Student: The surface this nanobody covers is a stretch of strand and neighbouring loops on a DUF4397 domain-containing protein from Lachnospiraceae.

Target sequence: MMDFDQEDYGLIADSEEERSIGPFARVRFMHAASGYGPMNIHVDDLAVNQLNFGTASTFATIPDGFAMVTISSSRMPRVALIRRNMLFPAGSVLTAVIVNSPDGLDLKLIPEL

Starting binder: QVQLVESGGGLVQAGGSLRLSCAASGSISSDNFMGWYRQAPGKQRELVATIDTDGETDYADSVKGRFTISRDNAKNTVYLQMNSLKPEDTAVYYCRHGEYVGAVYYPYWGQGTQVTVSS

Folding the sequences together gives this model.
């Protein structure tokens, strides 16, 4: 069962500056879902394209806080396989692993610390 | 708000064909996509094919050339034409409907239809 029942919260548009000079999080993505083709991942402005099964992306630096994570097939980027608002805590280092699940796909965040 | 009803499953000999249908009812957003997943005994559910409202499609490598997804937007119905069926295609096939209402994403699943391919 794909669960996307979050209400629209955490939308607070930042006023000035704070996001660009605030603390950051680091994240990489790992495609561990057998039977799926290459994937595209978006986290706000971050894009990872053509992530092949059995591979991982490099680490990227993103602003801390909430961000919408969308995982789609590279062949049909508009079709969301996962779309989930996720919290990236300041100072965190995370590996986000895309895995098979009884409902298709799931995304597991594994802290590196 | 959206209900999905699959039909068309059954028992078929290898080399045969089946056509699955999935009708979506309820309040349906025009910004949607539909598709088919399948789950064989003891395996995880896997994507088979997807189609958006513009008619763009994608397929799992294991079914390319044998399966065709199509849709009738007026009926909110998606079809899966399955040709050259193999015993490995035996699974419960689930309809998937994803839609956007504004910025909010809503996924839906059908209850599944059994396809059994005998050798």
């Amino acid at each position: 069962m794909m669960d996307f029942d979050q209400e629209d919260y955490g939308l607070i548009a930042d006023s000035e500056e704070e996001r660009s000079i605030g603390p950051f999080a680091r994240v990489r993505f790992m495609h561990a879902a057998s039977g799926y083709g290459p994937m595209n991942i978006h986290v706000d402005d971050l894009a990872v394209n053509q992530l092949n099964f059995g591979t991982a992306s490099t680490f990227a630096t993103i602003p801390d806080g909430f961000a919408m994570v969308t995982i789609s097939s590279s062949r049909m980027p508009r079709v969301a396989l996962i779309r989930r608002n996720m919290l990236f805590p300041a100072g965190s280092v995370l590996t986000a692993v895309i895995v098979n699940s009884p409902d298709g796909l799931d995304l597991k965040l594994i802290p590196e610390l | 708000q959206v209900q999905l009803v699959e039909s068309g499953g059954g028992l078929v000999q290898a080399g045969g064909s089946l056509r699955l249908s999935c009708a979506a009812s309820g309040s349906i957003s025009s910004d949607n996509f539909m598709g088919w997943y399948r789950q064989a005994p003891g395996k995880q559910r896997e994507l088979v094919a997807t189609i958006d409202t513009d008619g763009e499609t994608d397929y799992a490598d294991s079914v390319k050339g044998r399966f065709t997804i199509s849709r009738d937007n007026a009926k909110n119905t998606v079809y899966l034409q399955m040709n050259s069926l193999k015993p490995e295609d035996t699974a419960v096939y689930y309809c998937r409907h994803g839609e956007y209402v504004g910025a909010v994403y809503y996924p839906y699943w059908g209850q599944g239809t059994q396809v059994t391919v005998s050798s």

Tutor: The structures and binding effects are predictions, not measurements, and may be mistaken. Numbering runs sequentially along each chain, without an antibody scheme, and all mutations are in the binder.

Student: In CDR2, T50 grazes target M76 and V79, while D58 contacts target S73, R75 and M76. Is binding lower or higher after T50L+D58E?

Tutor: Higher, by prediction, so this becomes the parent sequence, the base for further mutations. The pose shifts and L50 packs against target M76. E58 keeps the hydrogen bond to target S73 and salt bridge to R75, and adds a hydrogen bond to the target's G37 backbone. Either the extra hydrophobic bulk or the longer reach could help.

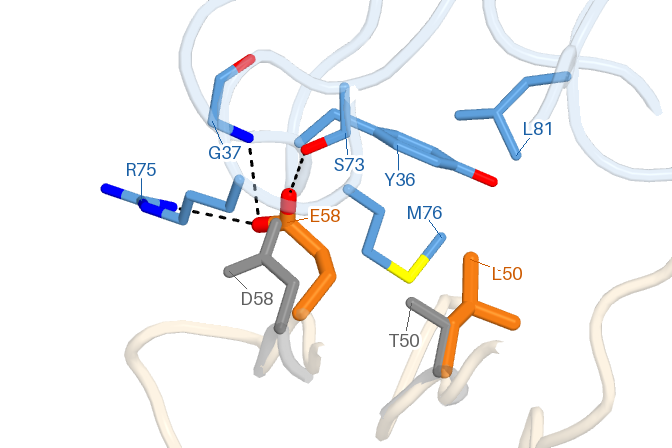
T50L+D58E near target G37, S73, R75 and M76, with the old binder overlaid on the new pose, old side chains gray, new ones orange and target residues blue. Each close-up shows one of several predicted models, with close polar atoms joined by dashes; a bond that most other predictions lack is treated as absent in the text.

Student: Y100 in CDR3 lies along target A80 through R83, hydrogen-bonding to the backbone. Is Y100M bad news for binding?

Tutor: Yes, predicted binding falls. The binder shifts, and M100 meets target R78 and V79 instead. A flat ring probably suits that strand better than a flexible chain.

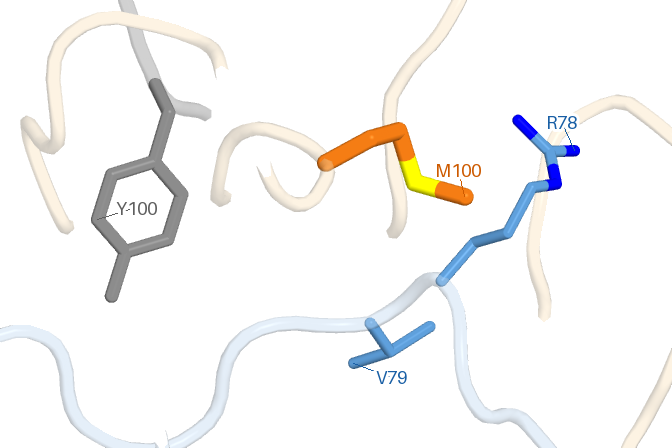
Y100M near target R78 and V79, with the old binder overlaid on the new pose.

Student: E56 in CDR2 rests against target M76. Does E56V cost us anything?

Tutor: Yes, the predicted loss is large, and no reliable pose emerges. An acid may be preferred here because target R75 and R78 make this loop positive.

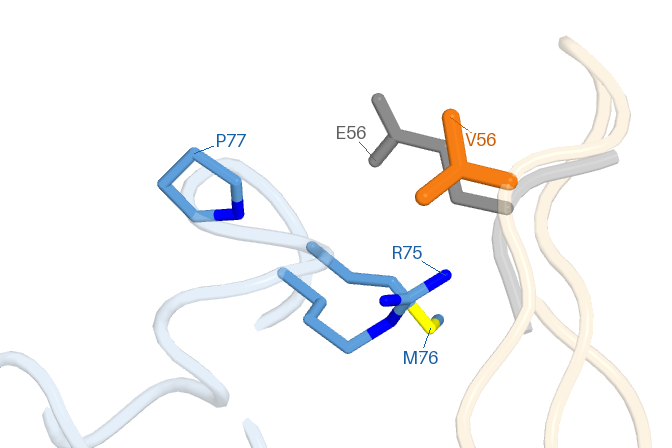
E56V with target R75, M76 and P77.

Student: D54 in CDR2 forms a salt bridge with target R78. Does D54H strengthen binding?

Tutor: Yes, it is predicted to, and it joins the parent sequence. H54 packs against target R78, and binder R96 gains contact with target D103. A ring against arginine may serve better here than a charge pair.

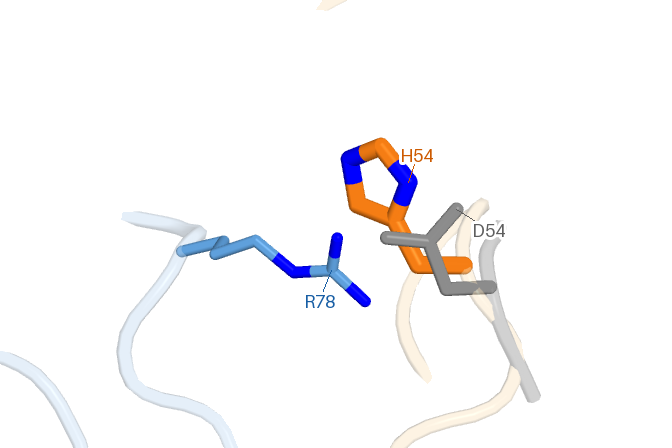
D54H beside target R78.

Student: L50 touches target M76, and the backbone of G102 in CDR3 hydrogen-bonds to target R83. How does L50I+G102D compare with the parent sequence?

Tutor: It probably underperforms by a wide margin, with no dependable pose. Isoleucine's branching may fit poorly, or the loop may need glycine's flexibility; the pair leaves this open.

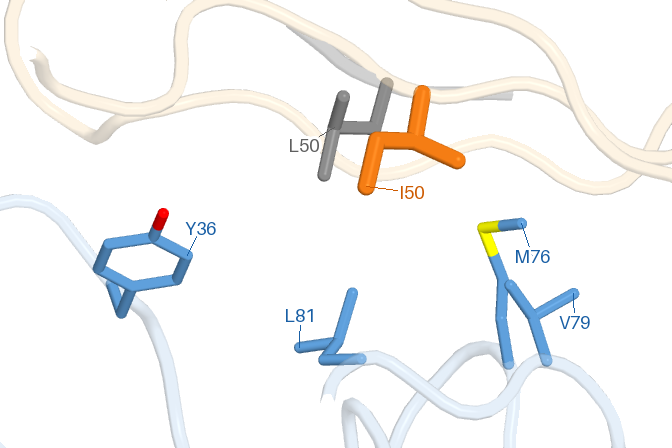
L50I with target Y36, M76, V79 and L81.

Student: L50 still sits against target M76, and Y105 in CDR3 only brushes target D103. Is binding lower or higher after L50G+Y105F?

Tutor: Much lower, by prediction, and the binder cannot be placed with confidence. Glycine removes leucine's packing surface, a plausible cause, though the lost tyrosine hydroxyl could also matter.

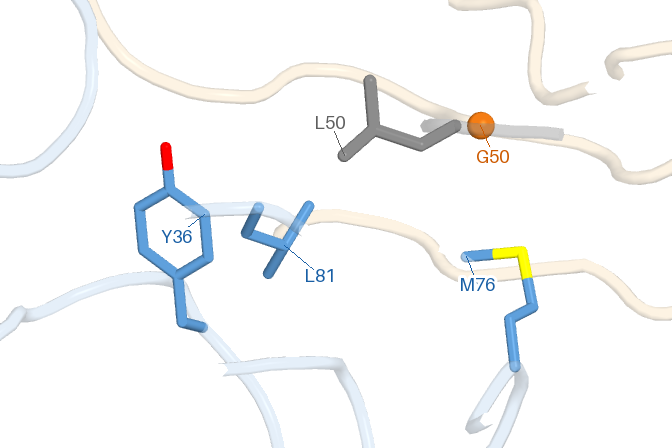
L50G with target Y36, M76 and L81.

Student: With L50 on target M76 and Y100 along target A80 through R83, is L50F+Y100W bad news?

Tutor: Yes, very bad news for predicted binding, and no trustworthy pose results. Both side chains grow, so either might crowd the interface.

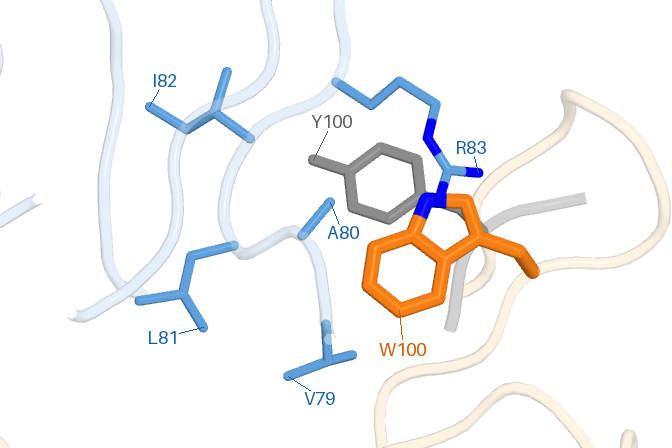
Y100W near target V79 through R83, with the variant overlaid on the earlier pose.

Student: F33 in CDR1 packs against target V79 and L81. Does F33R cost us binding?

Tutor: Yes, a great deal is predicted to be lost, with no convincing pose. Placing a charge against those hydrophobic side chains is the likely problem.

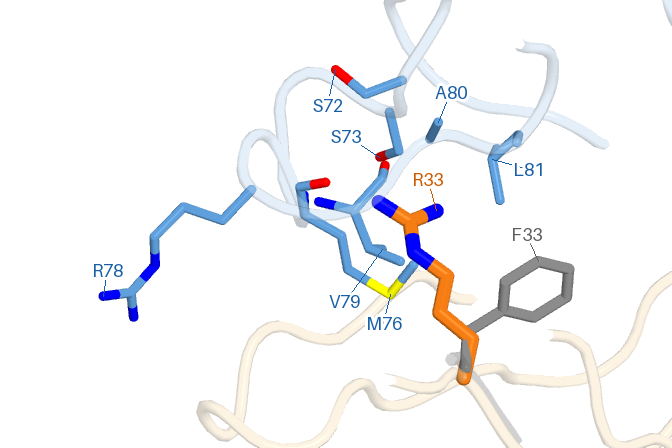
F33R near target V79 and L81, with the variant overlaid on the earlier pose.

Student: E58 makes polar contacts with target G37, S73 and R75 and leans on M76. Does E58F strengthen binding?

Tutor: No, modelled binding gets far weaker. F58 packs against target Y36, S73, R75 and M76, but that apparently cannot replace the hydrogen bonds and salt bridge. Binder H54 also loses contact with target R78.

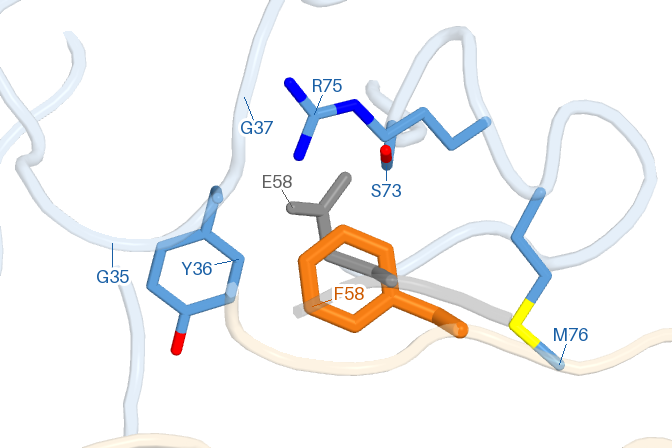
E58F with target Y36, G37, S73, R75 and M76.

Student: In the current parent sequence, E56 touches target M76 and also forms a salt bridge with target R78. How does E56D compare?

Tutor: It probably outperforms the parent sequence, and it is kept. D56 has the same partners, so the contacts don't explain the gain. Perhaps the shorter acid gives up less freedom on binding.

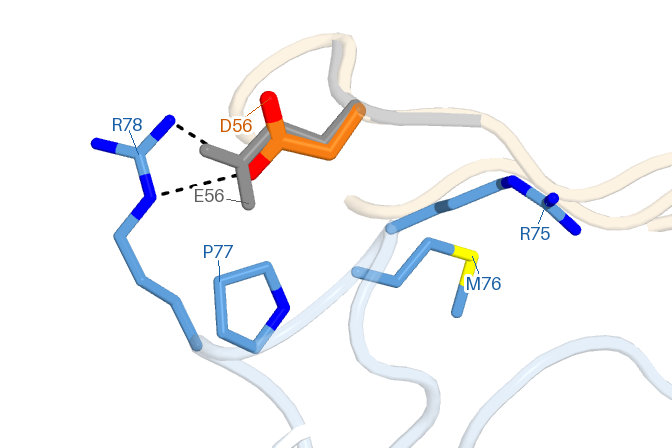
E56D with target R75 through R78.

Student: A103 in CDR3 just reaches target M68 and R83. Is binding lower or higher after A103I?

Tutor: Neither; the prediction is essentially the same, so A103 stays. I103 packs against target M68, but that seems to add little.

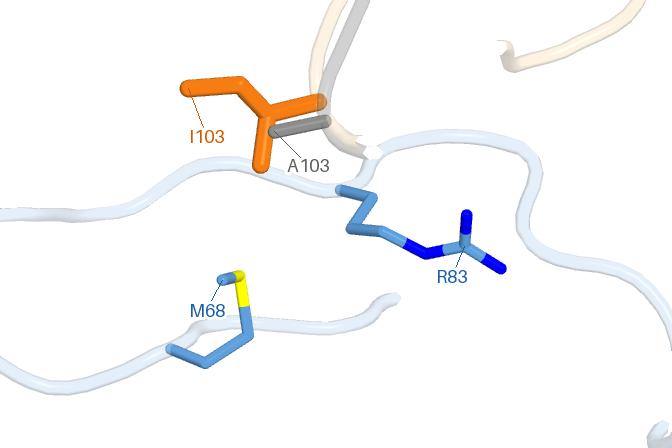
A103I with target M68 and R83.

Student: D31 in CDR1 forms a salt bridge with target R83, and Y105 skims target D103. Is D31E+Y105D bad news?

Tutor: No, it's predicted to be good news, and both enter the parent sequence. E31 only grazes target R78 and V79, and D105 has no stable partner. Binder A103 settles against target M68, while binder G102 loses its bond to target R83. These contacts don't readily explain the gain.

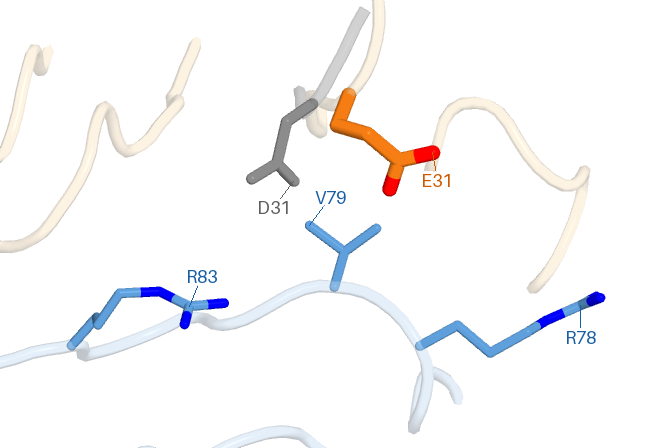
D31E with target R78, V79 and R83.

Student: D56 contacts target M76 and R78, and Y100 covers target A80 through R83. Does D56N+Y100L cost us anything?

Tutor: Yes, computed binding drops sharply. The pose shifts, N56 lacks the salt bridge, and L100 leaves the strand for target R78. Losing the charge, the ring or both could be responsible.

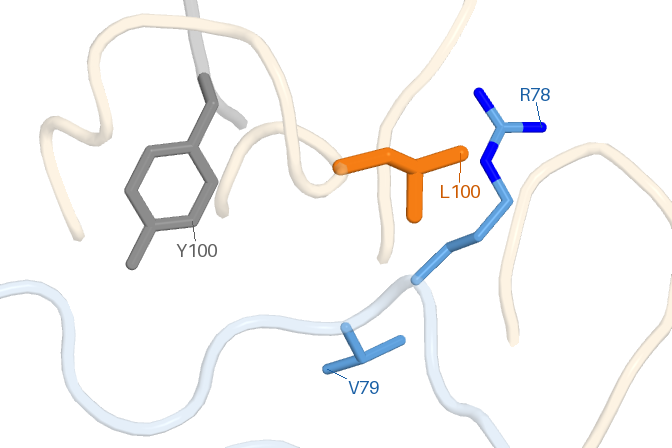
Y100L near target R78 and V79, with the old binder overlaid on the new pose.

Student: T53 in CDR2 makes only glancing contact with target V79. Does T53E strengthen binding?

Tutor: No, binding is expected to get much weaker. E53 gains a salt bridge with target R78, but binder Y100 loses its packing against target L81 and I82. The new pair may come at the expense of a more valuable fit along the strand.

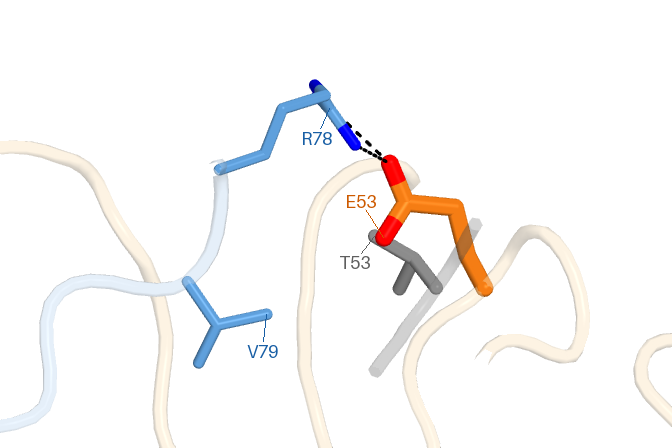
T53E with target R78 and V79.

Student: D56 touches target M76 and pairs with target R78, while Y59, also in CDR2, brushes target R75. Evaluate D56F+Y59D against the parent sequence.

Tutor: It probably underperforms. F56 lies against target M76, P77 and R78 without the salt bridge, and D59 finds no lasting contact. That fits a preference for an acid at binder position 56, although Y59D may contribute.

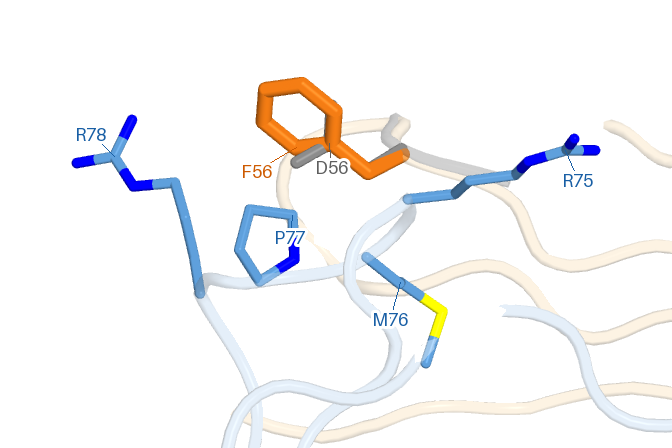
D56F with target R75 through R78.

Student: Y100 lines target A80 through R83 and hydrogen-bonds to the L81 backbone there; P107, also in CDR3, rests on target D103. Is binding lower or higher after Y100F+P107A?

Tutor: Higher, by prediction, and both are kept. F100 retains the strand packing without the hydrogen bond, suggesting that the hydroxyl is dispensable. A107 hardly reaches target D103. Neither mutation can be credited alone.

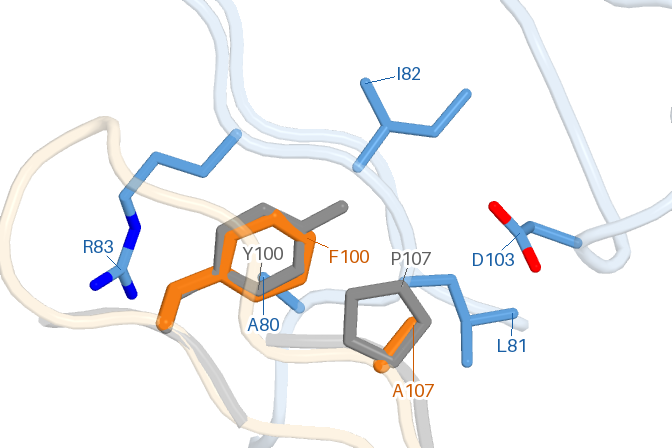
Y100F+P107A with target A80 through R83 and D103.

Student: Which variant is best overall?

Tutor: That last one, which is predicted to bind far better than the start and has a confidently modelled interface. It carries D31E+T50L+D54H+E56D+D58E+Y100F+Y105D+P107A.

Final sequence: QVQLVESGGGLVQAGGSLRLSCAASGSISSENFMGWYRQAPGKQRELVALIDTHGDTEYADSVKGRFTISRDNAKNTVYLQMNSLKPEDTAVYYCRHGEFVGAVDYAYWGQGTQVTVSS

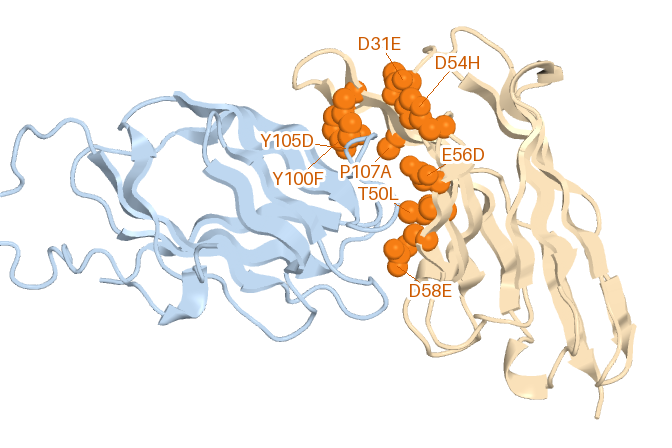
The whole final complex, with the target pale blue, the binder pale orange and side chains that differ from the start as orange spheres.

Student: What does this target want from a binder?

Tutor: The predictions favor a closely fitted hydrophobic centre: binder F33 on target V79 and L81, leucine at binder position 50 on target M76, and phenylalanine or tyrosine at binder position 100 along target A80 through R83. The framework adds contacts too, with Y37 and L47 on target Y36, and W109 on target D103.

Around that centre they favor precisely placed polar side chains: binder E58 for target G37, S73 and R75, and binder D56 and H54 for target R78. They argue against arginine at binder position 33, non-aromatic replacements at 100 and removing the acids at 56 or 58. Replacing binder L50 also looks risky, though that evidence comes only from paired mutations. Avoid adding a salt bridge, as T53E does, if it disturbs the packing along the strand.